Researcher: This site on the HTH-type transcriptional regulator CmtR mixes basic side chains on exposed strands with nearby glutamates and scattered nonpolar groups. A nanobody must fit that surface while compensating for the water it displaces from those charges.

The target is: MANQSIPLDRIFQALSDPTRRAVVERLTLGPASVSELARPFSMALPSFSQHLSVLEESGLVVSRKTGRVRTYALETETLAGAQDWLQLQRDKWTRRLDQLDNYLWQMKET

The starting nanobody is: EVQLVESGGGVVQPGGSLRLSCVASRISDDLDSMAWYRQTPGNQRDWLATIFSGGNTKYADSVKGRFTVSRDNAKNTVYLQMNSLRPEDTALYYCRDKFDGYWGQGTLVTVSS

Modelled complex:
């Protein structure tokens, strides 16, 4: 009944697995069925479907069932949130290096 | 292809409430994951909230606690309950099917005294 906001740690936990990252990469090219997504991997479909459940529970993918076929697609807002956080950390680090460079140049001029 | 029709927009005073509706055409067994966005002139559409097909929700920080997304699968309808409205909430509101990426035409919300 009560719905839960999906925290950033769930997103990174979902992406910590190479299989799940490969699935996300494939979905950047467009939607795909469970069988299409599983094809490159040497695991049983129940085990593979568990990976898809982790991705869906993290909000990184969405699915639609039409008849017997379940198709997955990438969810862009969840992924963008993780990207934005990473970009922010990188920008902070770059700014600190620029400030140090300015300080060192000022010391050389004296 | 999914077709989406938003309704429920209008003019409301600050502090007021509105409930928006988004009716989706049926193309699957379950209602797709759906999201609400809004747009002011000259700006990109801002994401507000998502309701996933499994029932989980996610909100942008700017609306968390004031807006609630919900759905009625029998009516193929997603709702956005907007409380404690502010002039900054004035915008064109869109629903979007998160599977296909299709947008509705939008419904206008104006918050003004």
């Amino acid at each position: 009944m009560a719905n839960q906001s999906i925290p950033l740690d769930r997103i990174f936990q979902a992406l910590s697995d190479p299989t799940r990252r490969a699935v996300v990469e494939r979905l950047t090219l467009g939607p795909a069925s469970v069988s299409e997504l599983a094809r490159p991997f040497s695991m049983a479909l129940p085990s593979f479907s568990q990976h898809l459940s982790v991705l869906e529970e993290s909000g990184l993918v969405v699915s639609r069932k039409t008849g017997r076929v379940r198709t997955y697609a990438l969810e862009t807002e969840t992924l963008a949130g993780a990207q934005d956080w990473l970009q922010l950390q990188r920008d902070k680090w770059t700014r600190r290096l620029d400030q140090l460079d300015n300080y060192l140049w000022q010391m050389k001029e004296t | 292809e999914v077709q989406l029709v938003e309704s429920g927009g209008g003019v409301v005073q600050p502090g007021g409430s509105l409930r928006l509706s988004c009716v989706a055409s049926r193309i699957s067994d379950d209602l797709d994951s759906m999201a609400w966005y809004r747009q002011t002139p000259g700006n990109q559409r801002d994401w507000l909230a998502t309701i996933f097909s499994g029932g989980n929700t996610k909100y942008a920080d700017s609306v968390k606690g004031r807006f609630t997304v919900s759905r009625d699968n029998a009516k193929n309808t997603v709702y956005l309950q907007m409380n404690s409205l502010r002039p900054e909430d004035t915008a064109l509101y869109y629903c979007r099917d998160k599977f296909d990426g299709y947008w509705g035409q939008g419904t206008l919300v104006t918050v003004s005294s």

Modeller: Every structure and binding outcome here is computed rather than measured. Numbering is sequential along each chain, with no antibody scheme. Each step mutates the best design so far, which we call the reference.

Researcher: Does changing the binder's Asp32 to Gln, in CDR1, undermine what the starting design does well?

Modeller: Yes, predicted binding is far worse. Asp32 forms a salt bridge with target Arg64, and with the neutral amide no reliable pose emerges. The lost charge is a plausible cause. The reference stays.

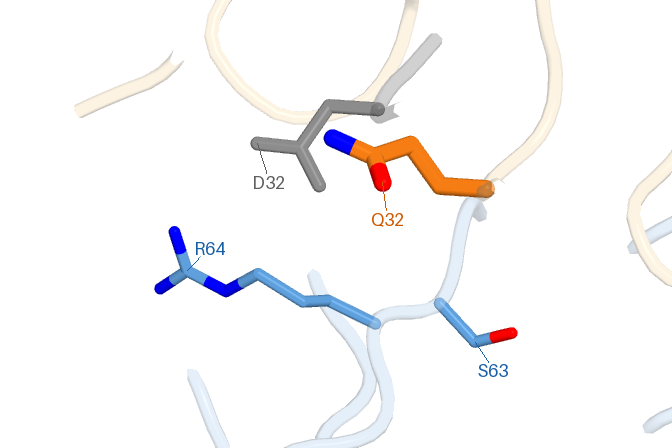
Binder Asp32 to Gln near target Ser63 and Arg64, with the old side chain gray, the new one orange and target residues blue. These views use one predicted model apiece and draw its polar contacts as dashes; the text follows the consensus of the predictions, so the two can differ.

Researcher: Give a verdict on Lys58 to Leu, in CDR2: tighter, looser or the same?

Modeller: Tighter, by prediction. Lysine only grazes the target, whereas leucine rests against its Ile6 and Arg10, probably suiting their nonpolar carbons. The pose also shifts: binder Asp30 gains a salt bridge to target Arg70, and framework Trp47 moves from target Glu77 to Ser5 and Ile6. Leu58 is carried forward.

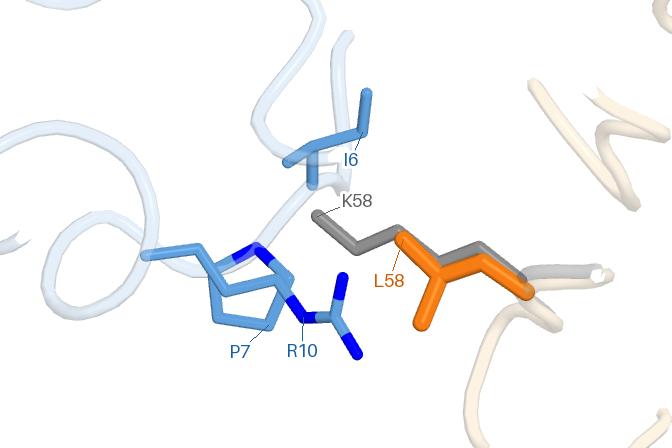
Lys58 to Leu near target Ile6, Pro7 and Arg10, with the old binder laid onto the new pose.

Researcher: True or false: relative to the reference, Asp30 to Glu in CDR1 would favor binding.

Modeller: True, in the model. Both acids pair with target Arg70, but glutamate's extra reach may let the loop settle more comfortably. Binder Arg26 gains a hydrogen bond to the backbone of target Lys65, and binder Phe99 now touches target Thr71. Glu30 joins the reference.

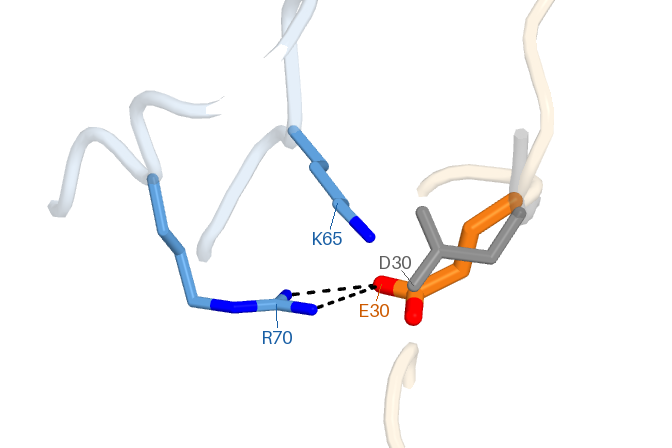
Asp30 to Glu beside target Lys65 and Arg70.

Researcher: If we swap Phe99 to Leu, in CDR3, does the binder hold on any differently?

Modeller: Yes, it is predicted to lose hold badly. The ring lies across target Val62, Ser63, Arg64, Thr71 and Ala73, and with leucine the binder cannot be confidently placed. Hydrophobicity alone seems insufficient on these strands, so Phe99 stays.

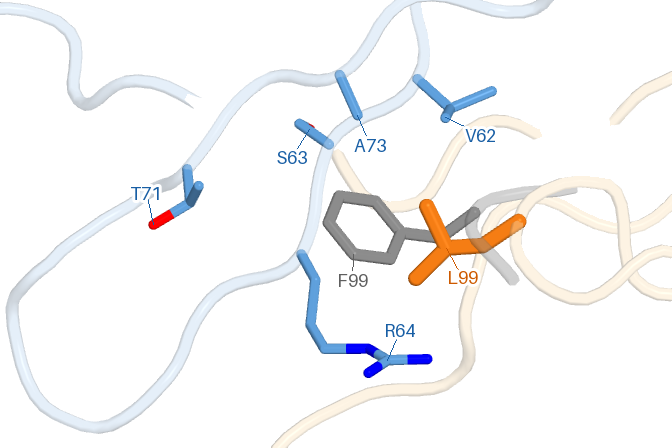
Phe99 to Leu among target Val62, Ser63, Arg64, Thr71 and Ala73.

Researcher: Does Phe99 to Trp disrupt the association?

Modeller: No, modelled association is about the same. The larger ring covers the same target residues and reaches Tyr72 too. However, target Arg64 loses its salt bridge with binder Asp97 and its packing with binder Asp32, which may offset the gain. The reference is unchanged.

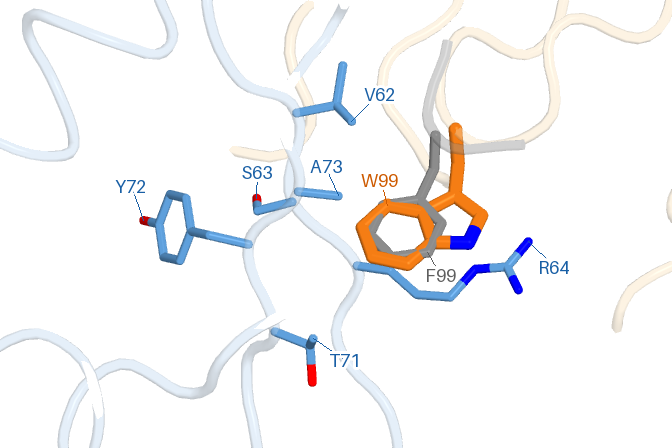
Phe99 to Trp near target Val62, Arg64 and Tyr72.

Researcher: Would one anticipate weaker binding from Glu30 to Trp, Asp32 to Trp, Lys98 to Ile and Phe99 to Met together?

Modeller: Yes, far weaker binding is anticipated, with no dependable pose. This step removes the CDR1 acids that pair with target Arg70 and Arg64, the CDR3 lysine that pairs with target Glu75 and Glu77, and the ring on the strands. No single mutation can be blamed, and none is kept.

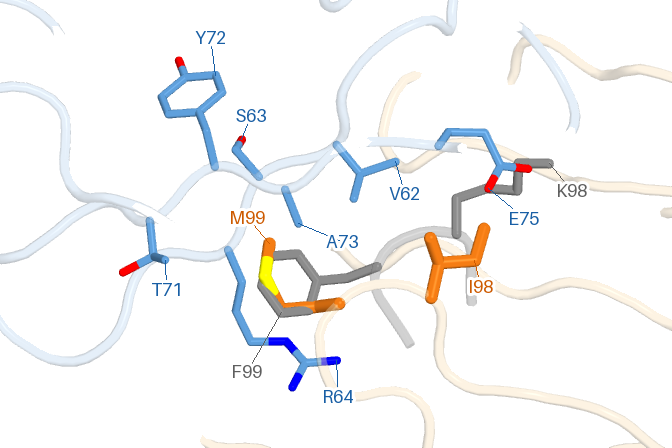
Phe99 to Met and Lys98 to Ile near target Val62, Arg64, Ala73 and Glu75.

Researcher: Does Phe99 to Ile undermine the reference?

Modeller: Yes, computed binding is worse. Isoleucine still meets target Val62, Ser63 and Arg64 but misses Thr71 and Ala73. The pose shifts, and binder Arg26 loses its hydrogen bond to the target backbone. A compact, branched side chain apparently cannot span what the ring does, so Phe99 remains.

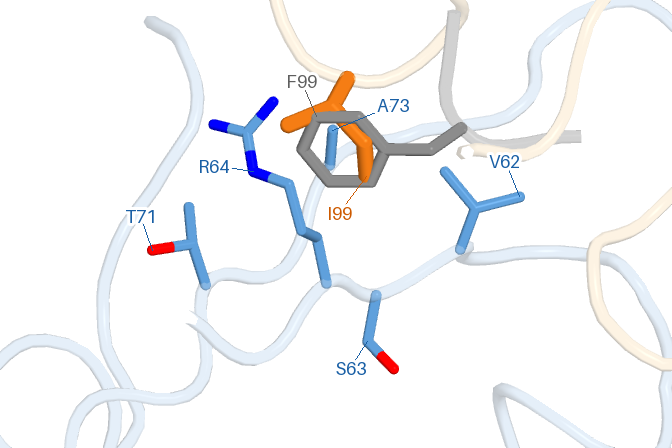
Phe99 to Ile beside target Val62, Arg64, Thr71 and Ala73.

Researcher: What is the verdict on Gly54 to Arg, in CDR2: tighter, looser or the same?

Modeller: About the same, by prediction. Glycine has no lasting contact, while arginine forms a salt bridge with target Glu56 and hydrogen bonds with the target's Ser53 and Tyr72. But it also lies against the positive target Arg70, and the binder's own Ser33 and Ser53 lose hydrogen bonds. Gains and costs seem to cancel, and Gly54 stays.

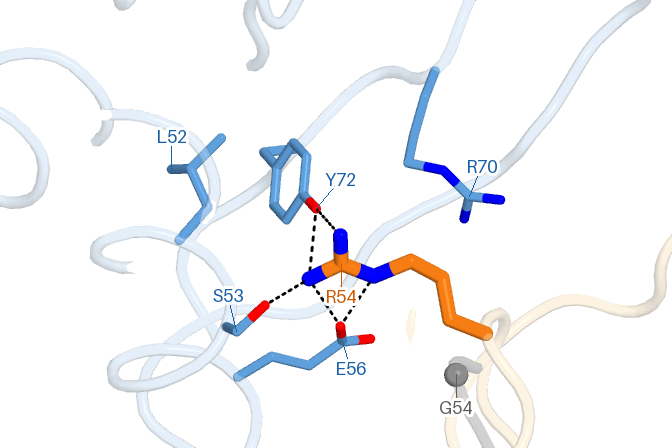
Gly54 to Arg near target Ser53, Glu56, Arg70 and Tyr72.

Researcher: True or false: relative to the reference, changing the binder's Asp32 to Glu would favor binding.

Modeller: False; it is predicted to disfavor binding strongly. Glutamate keeps both the salt bridge and the packing with target Arg64. Yet binder Arg26 loses hydrogen bonds to target Lys65 and Thr66, and binder Ser33 loses its bond to target Glu56. The longer acid may displace its loop, and Asp32 is retained.

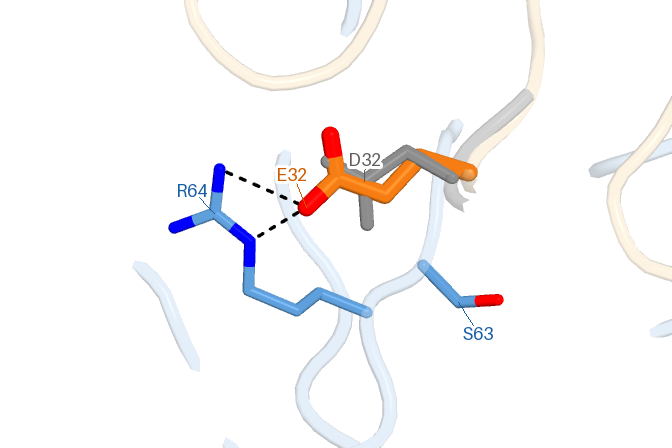
Asp32 to Glu beside target Ser63 and Arg64.

Researcher: If we swap the binder's Ser53 to Lys, in CDR2, does it hold on any differently?

Modeller: Not really; the modelled hold is much as before. Serine hydrogen bonds to target Glu56, Ser63 and Arg70. Lysine bonds only to Ser63, including its backbone, and brings a like charge near Arg70. In the shifted pose, new packing by binder Trp47 and Phe52 may compensate. The mutation is not kept.

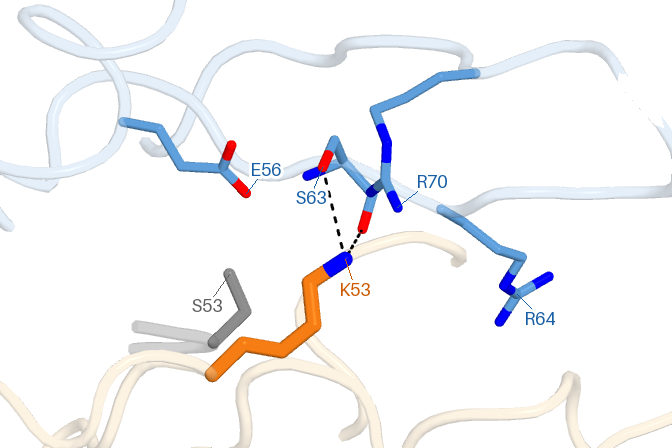
Ser53 to Lys near target Glu56, Ser63 and Arg70, with the old binder laid onto the new pose.

Researcher: Does combining Ser28 to Ile, Ser53 to Thr, Asn56 to Ser and Phe99 to Trp disrupt the association?

Modeller: No, predicted association is promoted. In CDR1, Ile28 gives up serine's hydrogen bond to the backbone of target Lys65. In CDR2, Thr53 keeps bonds to target Glu56 and Ser63 but not Arg70, and Ser56 engages target Glu57 as asparagine does. Trp99 adds target Tyr72, though that mutation alone is neutral. The contacts do not clearly explain the gain, so credit goes to the combination, which becomes the reference.

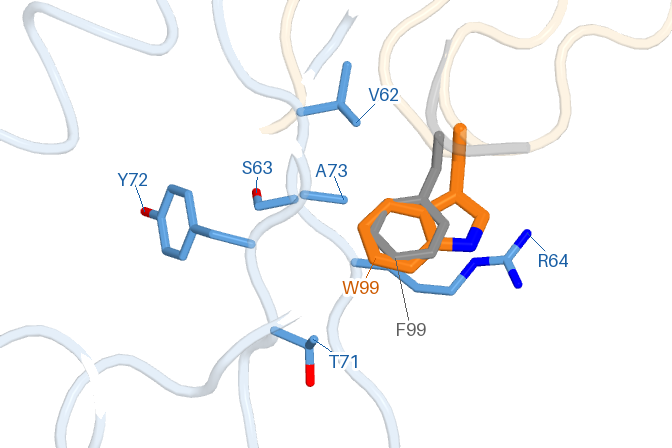
Phe99 to Trp among target Val62, Arg64, Thr71 and Tyr72.

Researcher: On this new reference, would one anticipate weaker binding from Asp32 to Gln?

Modeller: Yes, weaker binding is anticipated. Glutamine leans on target Arg64 without aspartate's salt bridge, and binder Asp100 loses its own bridge to that arginine. Alongside the glutamate result, this suggests that both charge and short length matter. Asp32 stays.

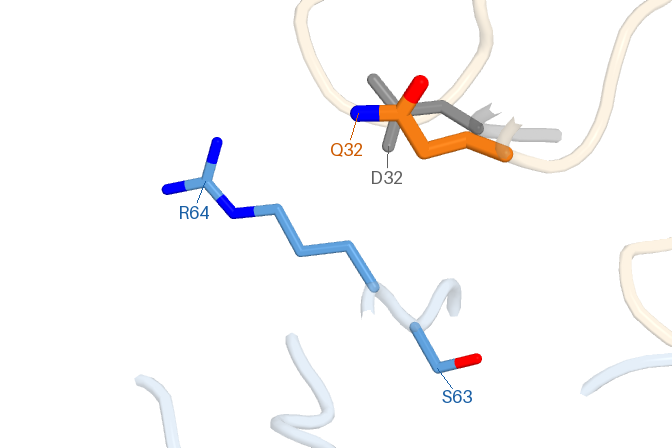
Asp32 to Gln next to target Ser63 and Arg64.

Researcher: Does Trp99 to Ile undermine what the reference does well?

Modeller: Yes, severely, according to the prediction. Contact with target Thr71, Tyr72 and Ala73 disappears, leaving only the Val62 to Arg64 stretch. The pose shifts, and new contacts such as binder Ile28 against target Thr66 apparently cannot make up for it. Trp99 is retained.

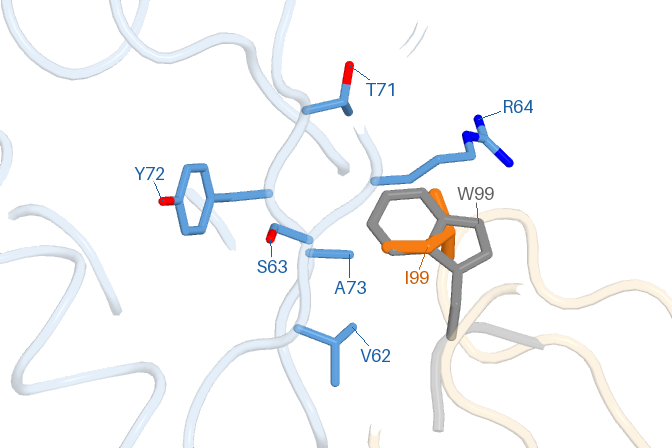
Trp99 to Ile near target Val62, Arg64, Tyr72 and Ala73.

Researcher: Give a verdict on Glu30 to Asp, Thr53 to Ser, Leu58 to Ile and Trp99 to Phe together.

Modeller: Looser, as modelled. Binder positions 30, 53 and 58 keep their partners, while phenylalanine lacks tryptophan's contact with target Thr71 and Tyr72. Reduced coverage may contribute, as may undoing the earlier gain at position 30, but these effects cannot be separated. The reference stands.

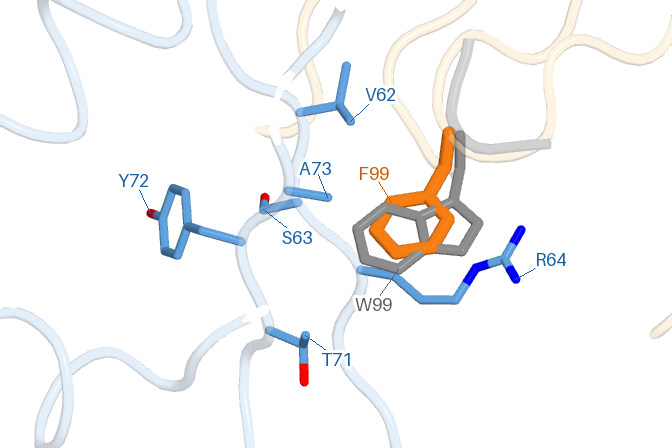
Trp99 to Phe beside target Val62, Arg64, Thr71 and Tyr72.

Researcher: True or false: Arg26 to Gln, in CDR1, would favor binding.

Modeller: False; predicted binding is essentially unaffected. Arginine sits near the like charge of target Arg64, and glutamine makes no persistent contact. Any repulsion relieved appears small, and Arg26 stays.

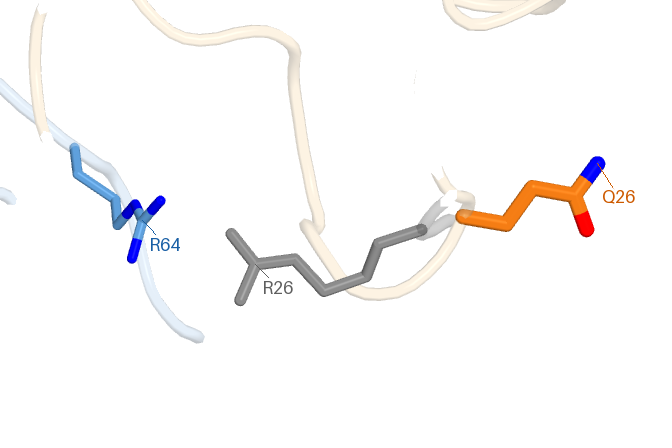
Arg26 to Gln near target Arg64.

Researcher: If we swap Trp99 to Leu, does the binder hold on any differently?

Modeller: Yes, its computed hold is far poorer. Tryptophan spans target Val62 to Arg64 and Thr71 to Ala73, whereas leucine again yields no trustworthy pose. This fits a need for a broad, flat side chain, and the mutation is dropped.

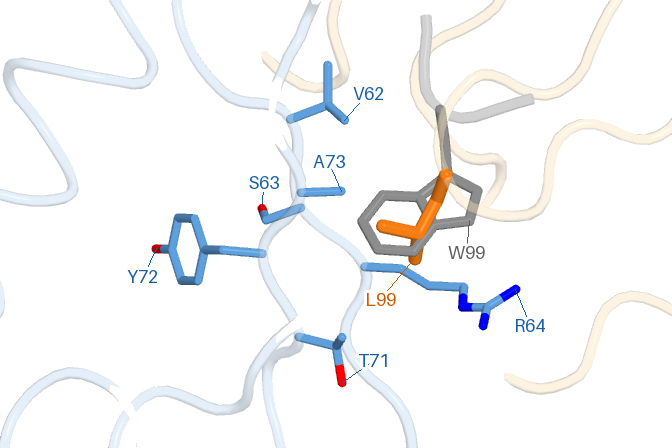
Trp99 to Leu among target Val62, Arg64, Tyr72 and Ala73.

Researcher: Which design comes out best overall?

Modeller: The one carrying Ile28, Glu30, Thr53, Ser56, Leu58 and Trp99. It is predicted to bind far better than the start, with moderate confidence in its interface.

Its sequence is: EVQLVESGGGVVQPGGSLRLSCVASRIIDELDSMAWYRQTPGNQRDWLATIFTGGSTLYADSVKGRFTVSRDNAKNTVYLQMNSLRPEDTALYYCRDKWDGYWGQGTLVTVSS

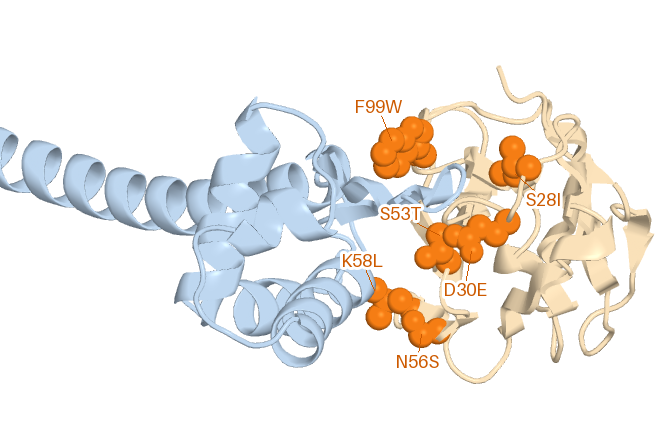
The final complex, with the target pale blue, the binder pale orange and side chains that differ from the start as orange spheres.

Researcher: What does this target want from a binder?

Modeller: The predictions favor an aromatic ring at binder position 99, lying across the target's strands, and aspartate at 32, paired with target Arg64. They also favor glutamate over aspartate at 30, facing target Arg70, and leucine over lysine at 58, against the target's N-terminal region.

Around these, small polar residues at binder positions 53 and 56 hydrogen bond to target Glu56, Ser63 and Glu57. Binder Tyr37, Arg96 and Lys98 meet the acidic patch of target Glu75 and Glu77, and binder Asp100 pairs with target Arg64, though no step isolates those four binder residues.

The predictions argue against leucine or isoleucine at 99, and against neutralizing or lengthening Asp32. Extra positive charge at 53 or 54, close to target Arg70, brings no expected benefit.